# Shaping a helical minibinder against a CdiI immunity protein

A glutamate stands out on one helix of this target, a CdiI immunity protein domain-containing protein, with its negative charge set between a leucine and, a turn further on, an isoleucine. Our 93-residue minibinder lays its first two helices across this surface.

The target sequence is: MTNKEIETLDLFIYRTSMWINPIDKNTITSFIHGFEAGTDKKSFTSLLKDYLESEHNINGSNQGWPNQVLLYAQKNELSWSNAFLELGITIISKLKTVANNELS

The starting binder is: HLSPAEIKQRAAIARNFLDVAKNALRFVQKKMKHPEKLSREDLKEYLNILKVYLRVIKKNMKENKKNKKLLKRLKKAKKQFEKTVKKVEKALA

Co-folded model of the target and the binder:
Amino acid sequence: MTNKEIETLDLFIYRTSMWINPIDKNTITSFIHGFEAGTDKKSFTSLLKDYLESEHNINGSNQGWPNQVLLYAQKNELSWSNAFLELGITIISKLKTVANNELS
Amino acid sequence: HLSPAEIKQRAAIARNFLDVAKNALRFVQKKMKHPEKLSREDLKEYLNILKVYLRVIKKNMKENKKNKKLLKRLKKAKKQFEKTVKKVEKALA
């Protein structure tokens, strides 16, 4: 992902956490899918899936990433929106390290 | 049993997170200069947001326990967020 694309996602997550009440699951999902359709790489959802599978043992290959977020939310007693915010903050932080193209 | 690469990655993620967290904290602190002008819904939202960031701070502290310099930065951020949480809670009381 480019720095401009990372900045766009950072602003989206920033707005959902700070200035706009948590947008519903469908709105968040639609934004991410529309954003990644424009980038062709799906870097955010790929990192999110990998993170949830490797670090939290949450697999959702047939259900997609929104269901993985739901399982994380249930496991941690969070709303879906708060789970997405927490995970989004983490993934944006990981994406900023990937700007140097070195993610293990 | 973390590899050296995983240790380095965890530290880099924590540093980037601290930058993201600073923006969120400054926003809430600015609003909290005049808490009497905020609705109860605003205050509940700020409290929720601060607690989300605190969970991520604590997670990064756990993942970087052996990095004393980074832990000091994370602990400082934690204290600043906790102080702001207490201000919001007092305004809600």

Every structure here is a prediction, and every statement about binding is inferred from those models, with nothing measured. Substitutions are always in the binder, and each mutant is compared with the current lead, initially the starting design.

## Around the glutamate and along its helix

The first mutant is V56R. On the binder's second helix, V56 rests against that glutamate, the target's E86. The substitution is expected to lower affinity sharply, and the mutant has no reliable docked position. An arginine beside a glutamate sounds attractive, but the binder's R55 already pairs with E86, and a long, charged chain probably fits poorly where a compact valine sat.

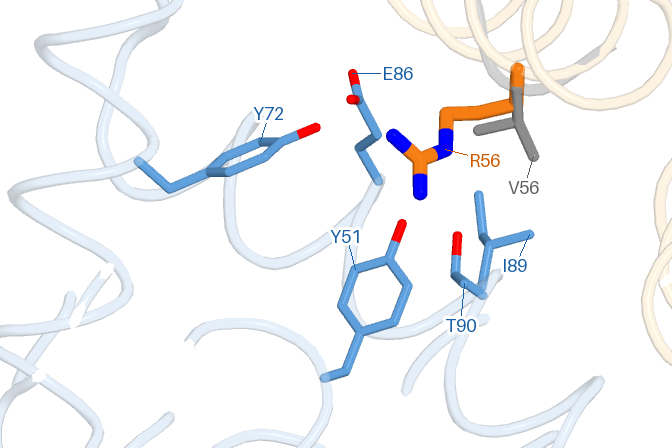
V56R, overlaid on the earlier pose near target E86, I89 and T90, with the old side chain gray, the new one orange and target residues blue. Dashes in these pictures mark polar contacts in a single prediction; the text goes by what most predictions agree on, which may be fewer bonds.

Next come A5Y, F27V, E45T and V52Y together. A5 has no steady partner, F27 lies on target M18 and W19, E45 hydrogen-bonds to the backbone of target N21, and V52 sits against target N82, L85 and E86. Once they are introduced, the predicted interaction weakens greatly, leaving the placement uncertain. Tyrosine may be too bulky for position 52, though any of the four could contribute.

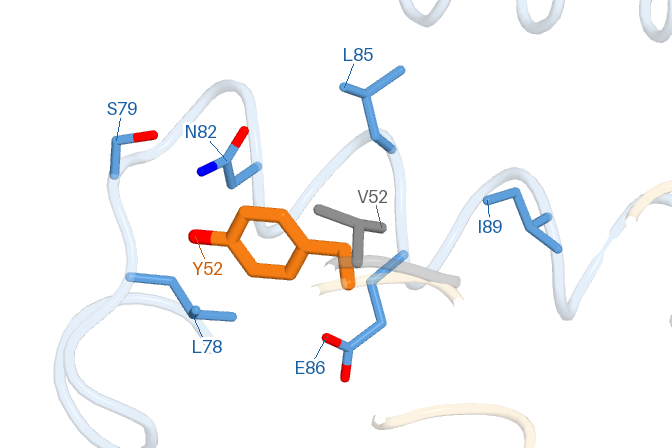
V52Y, overlaid on the earlier pose beside target N82, L85 and E86.

Another mutant combines Q9E, N16H, E41D and I49A. Q9 grazes target K94, N16 touches target S93 and K96 and hydrogen-bonds to the S93 backbone, E41 has no consistent contact, and I49 covers target S17 and M18. The prediction is a worse binder, with no trustworthy pose. Alanine gives up hydrophobic surface and histidine changes the hydrogen-bonding geometry, but we cannot separate those effects.

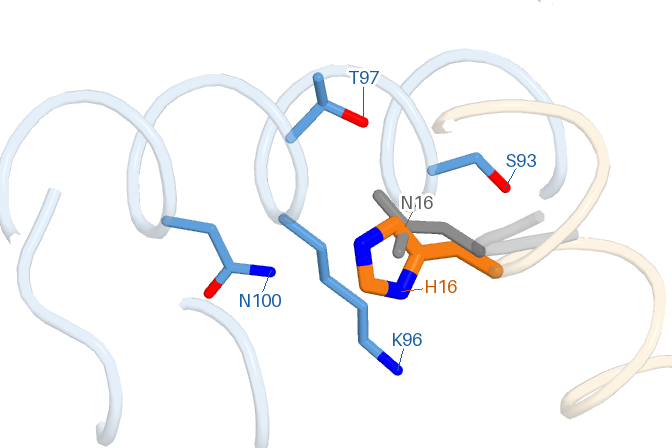
N16H beside target S93, K96 and T97.

Now take A5N, F17H, N48E and K59V. A5 is off the interface, while F17 leans on target I89, N48 hydrogen-bonds to target N82, and K59 hydrogen-bonds to target Y51 and H56. This mutant should bind far less avidly than the current lead, and its docking is unresolved. It makes a hydrophobic contact more polar and removes lysine's hydrogen-bonding group, either of which could be costly.

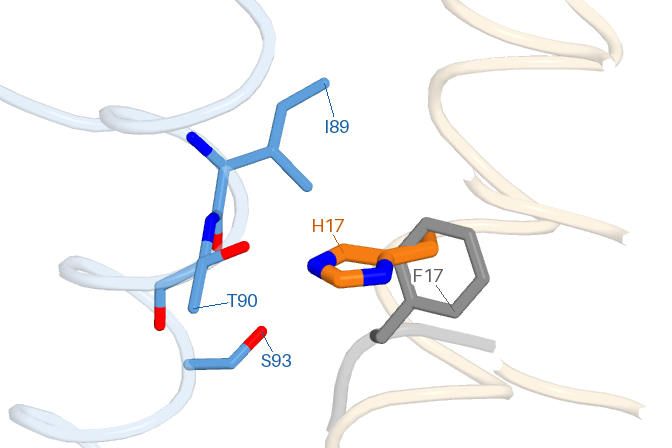
F17H near target I89, T90 and S93.

Q9V, V52F, Y53V and V56R mostly concern the middle of the second helix. Q9 only brushes target K94, but V52 meets target N82, L85 and E86, Y53 meets I89, and V56 meets E86. The set is expected to reduce affinity severely, and no dependable complex emerges. V56R was damaging alone and may suffice to explain this, so we learn little about the others.

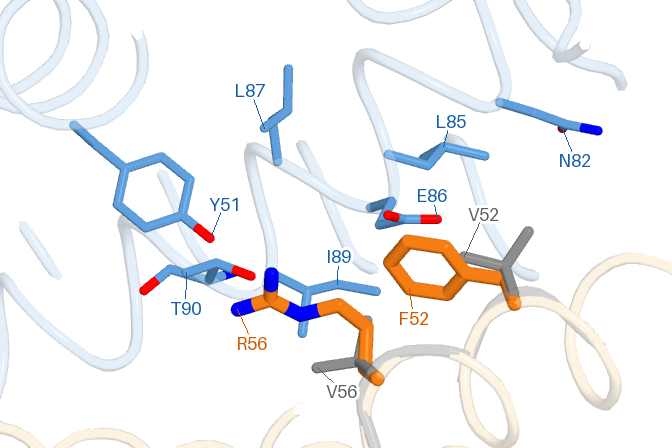
V52F and V56R, overlaid on the earlier pose around target L85, E86 and I89.

R10K, I13H, F17H and F27L all fall on the first helix. R10 just reaches target E55, I13 lies against target S93 and K94, F17 against I89, and F27 against M18 and W19. With these in place, the modelled interaction becomes much weaker and the binder's position is unclear. Polar histidines on successive turns plausibly spoil a hydrophobic stripe, although neither is tested alone.

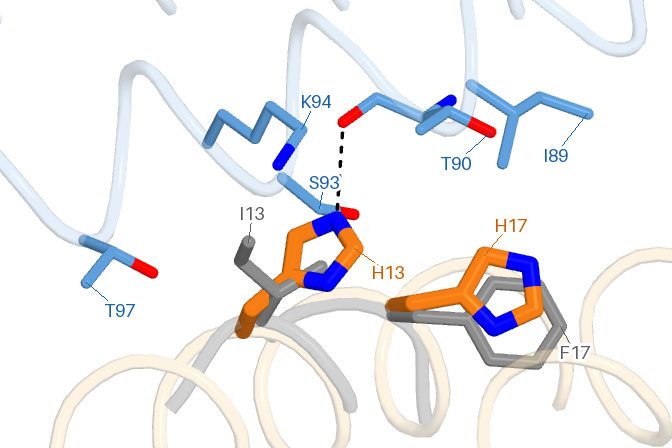
I13H and F17H facing target I89, S93 and K94.

## The flanks of the site

A24L enlarges a first-helix alanine that touches target M18. The prediction is essentially no change in binding. Leucine keeps M18 and also reaches target Y14, so there seems to be room here, but the extra contact brings no clear benefit and the substitution is not kept.

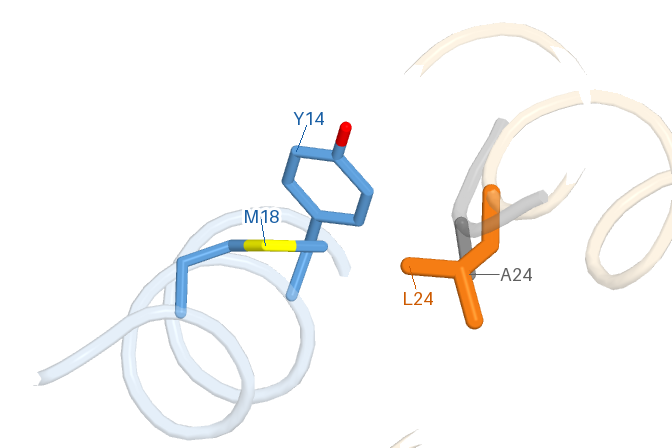
A24L beside target Y14 and M18.

The next mutant carries A12S, N16H, F17L and K59V. A12 skims target T97, N16 engages target S93 and K96, F17 rests on I89, and K59 hydrogen-bonds to Y51 and H56. It should bind much less avidly than the current lead, and it has no convincing pose. Leucine preserves the hydrophobic character of position 17, but N16H and K59V both appeared in earlier losses, so this does not establish a need for an aromatic ring.

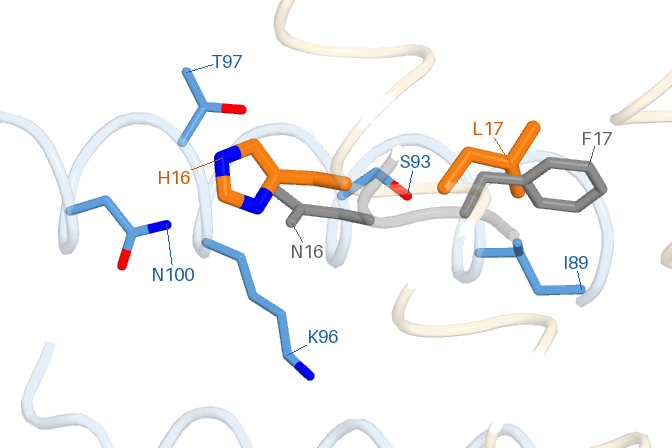
N16H and F17L near target I89, S93 and K96.

N48H alone replaces the second-helix asparagine that hydrogen-bonds to target N82. It is expected to lower affinity markedly, and the docking becomes unreliable. Histidine can form hydrogen bonds too, but its ring probably cannot reproduce the geometry of the small amide. The earlier loss with the mutant containing N48E is consistent with that reading.

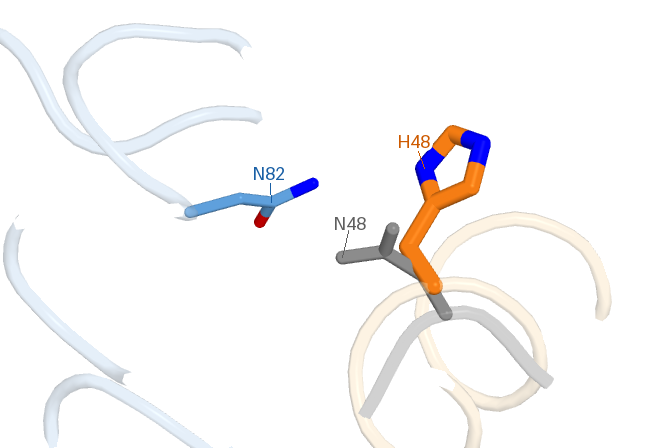
N48H opposite target N82.

## Where the two helices meet the target

V20L, F27R, V52I and V56I involve both helices. V20 makes only glancing contact with target D10, I92 and K96, and F27 lies on target M18 and W19. V52 sits against target N82, L85 and E86, and V56 against E86. Once these are introduced, the predicted interaction strengthens greatly, and this mutant becomes the current lead.

The binder shifts on the target. L20 now fits against target I92, S93 and K96, while R27 forms a salt bridge with target D10 and lies along L11 and Y14. I52 keeps the valine's partners, and I56 extends to target I89. The unchanged D42 and E45 of the binder gain salt bridges to R15 in a target loop, and an unfavorable approach of binder E63 to target E55 disappears. Slightly larger aliphatic side chains seem to fill the interface while new charge pairs secure its edge, but the credit belongs to the four as a group.

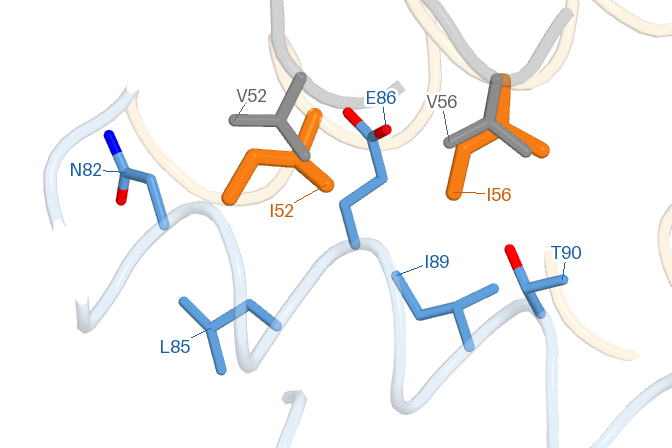
V52I and V56I against target N82, L85, E86 and I89.

## The tyrosine and arginine edge

Working from this new lead, V28F replaces a first-helix valine that touches target Y14. The prediction is a much worse binder. F28 meets target M18 instead, and the salt bridges from binder R27 to target D10 and from binder D42 to target R15 are lost. The ring probably needs more room than this arrangement offers, and contacts gained elsewhere do not compensate.

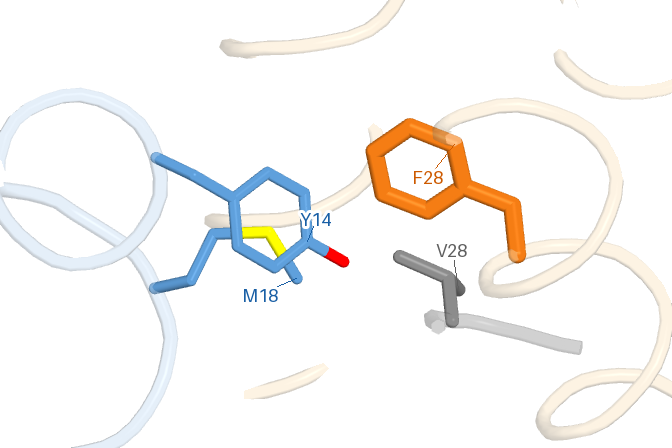
V28F beside target Y14 and M18.

L70I changes a third-helix leucine with no steady target contact. The mutant should bind far less avidly than the current lead. I70 makes no steady contact either, yet binder D42 and E45 lose their hold on target R15, and binder Y46 picks up target M18. Local contacts do not explain this, though a β-branched residue might alter how the binder's helices pack together.

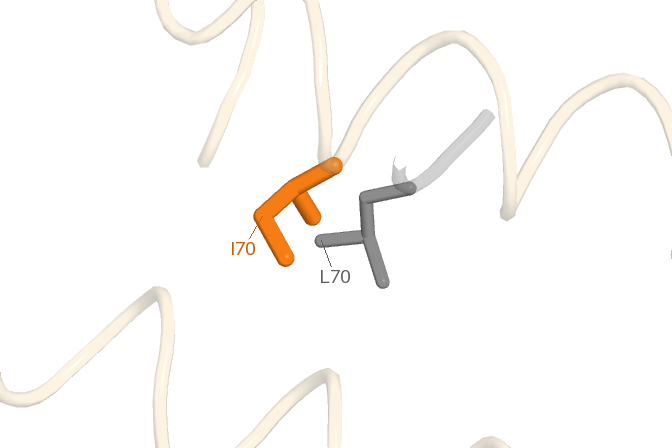
L70I, with no target residue near enough to be drawn.

Next are L20N, D42Y, E45N and I56H. L20 contacts target I92, S93 and K96, and I56 contacts target E86 and I89. D42 and E45 both pair with target R15, and E45 also hydrogen-bonds to target T16 and S17. Together they are expected to cut affinity heavily. The new residues do find partners: N20 hydrogen-bonds to target K96, Y42 lies on M18 and I20, N45 bonds to the backbone of S17 and W19, and H56 bonds to T90 and the E86 backbone. However, the salt bridges to target R15 and D10 are gone. The new contacts appear to be a poor exchange for charge pairing and aliphatic packing.

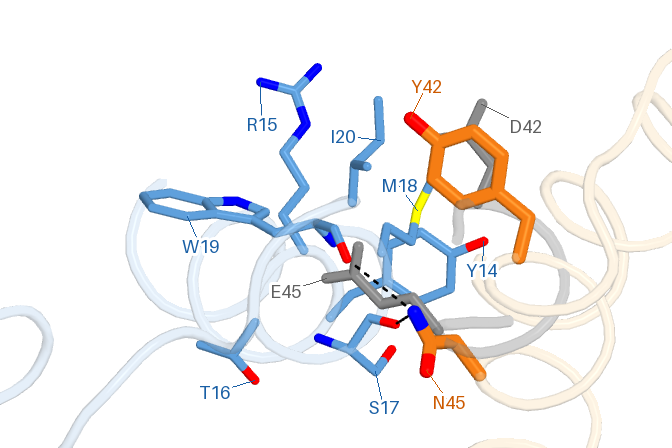
E45N and D42Y along the target stretch from Y14 to I20.

Y46H alters a second-helix tyrosine that lies against target Y14 and R15 and hydrogen-bonds to R15. With histidine there, the modelled interaction weakens considerably. H46 touches target M18 instead, binder D42 loses its salt bridge to R15, and binder E45 loses its bonds to the backbone of target T16 and S17. Tyrosine's longer reach probably supports this whole polar network.

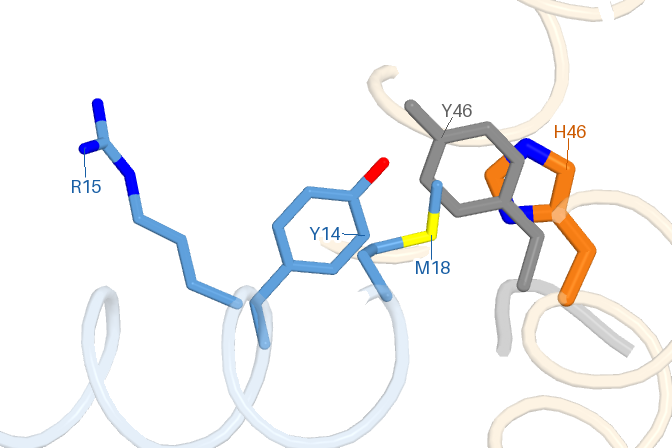
Y46H near target Y14, R15 and M18.

## The serine and threonine patch and the rim

N16S shortens a first-helix asparagine that touches target S93 and K96 and, in the current lead, hydrogen-bonds to T97 and the S93 backbone. The prediction is a better binder, and it becomes the current lead. Serine gives up the backbone bond but keeps the other contacts, while binder I13 gains packing against target S93 and T97. A smaller polar residue may let the helices settle closer, which would also fit the losses in both mutants containing the bulkier N16H.

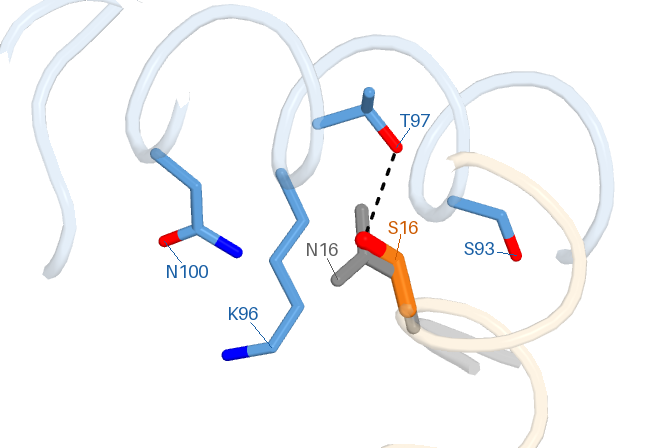
N16S beside target S93, K96 and T97.

I13V trims the neighboring isoleucine, which now rests on target S93, K94 and T97. This mutant should bind less avidly than the current lead. Valine touches the same residues, so the list of partners does not account for the loss. With one carbon fewer, it presumably fills the space less well.

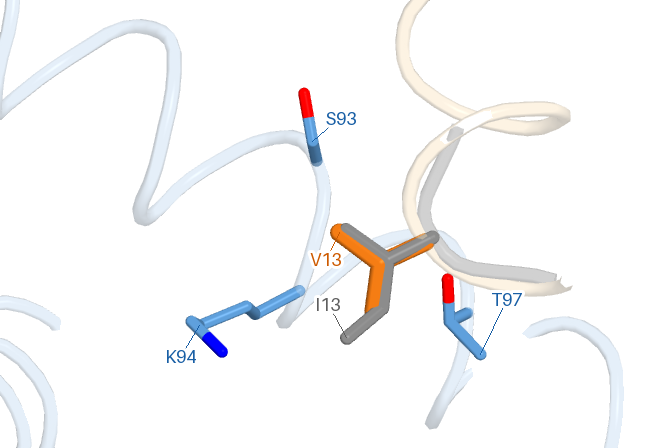
I13V against target S93, K94 and T97.

K59Y replaces a second-helix lysine that by now only grazes target Y51. It is expected to lower affinity steeply. The binder adopts a different pose, with Y59 on target M18. An exposed aromatic ring may encourage a competing arrangement, though both mutants containing K59V also fared badly, so losing the lysine could itself matter.

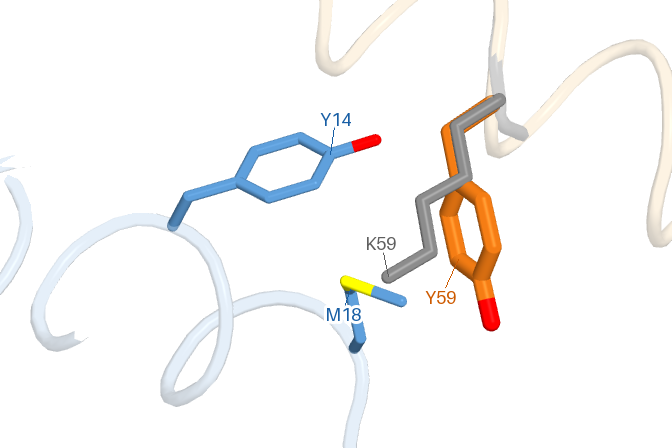
K59Y near target Y14 and M18, with the old binder overlaid on the new pose.

## What this surface asks of a binder

The best design carries N16S, V20L, F27R, V52I and V56I. It is predicted to bind far better than the starting design, with a confidently modelled interface.

Its sequence is: HLSPAEIKQRAAIARSFLDLAKNALRRVQKKMKHPEKLSREDLKEYLNILKIYLRIIKKNMKENKKNKKLLKRLKKAKKQFEKTVKKVEKALA

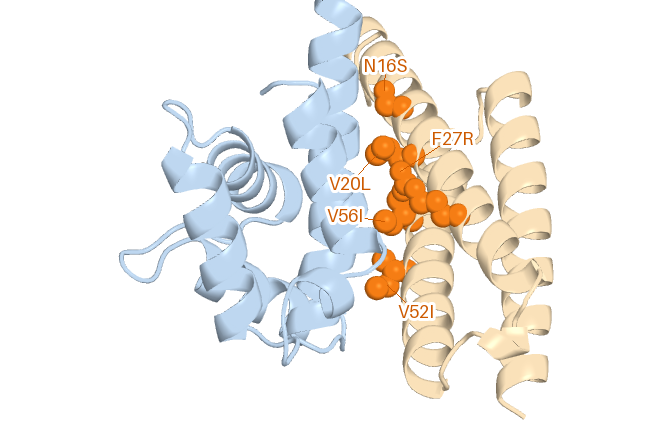
The final complex, with the target pale blue, the binder pale orange and the side chains that differ from the start shown as orange spheres.

The predictions favor a close-fitting hydrophobic center along the target helix from N82 to T97. Binder I52 and I56 cover target L85, E86 and I89, supported by I49 on L85 and by F17 and Y53 on I89, while L20 reaches I92. Near target S93 and T97, the models prefer isoleucine to valine at binder position 13 and a small serine at 16.

Around that center, they favor matched polar partners: binder N48 for target N82, R55 for E86, R27 for D10, and the acidic D42 and E45, together with Y46, for R15. Several of these roles rest on modelled contacts or grouped substitutions and have not been isolated.

The predictions argue against arginine at binder position 56, histidine at 46 or 48, and aromatic rings at 28 or 59, and more tentatively against rings at 52. Even L70, away from the interface, is best left alone. New contacts with target M18 deserve suspicion, since they repeatedly accompany weaker predicted binding when the salt bridges to R15 are disrupted.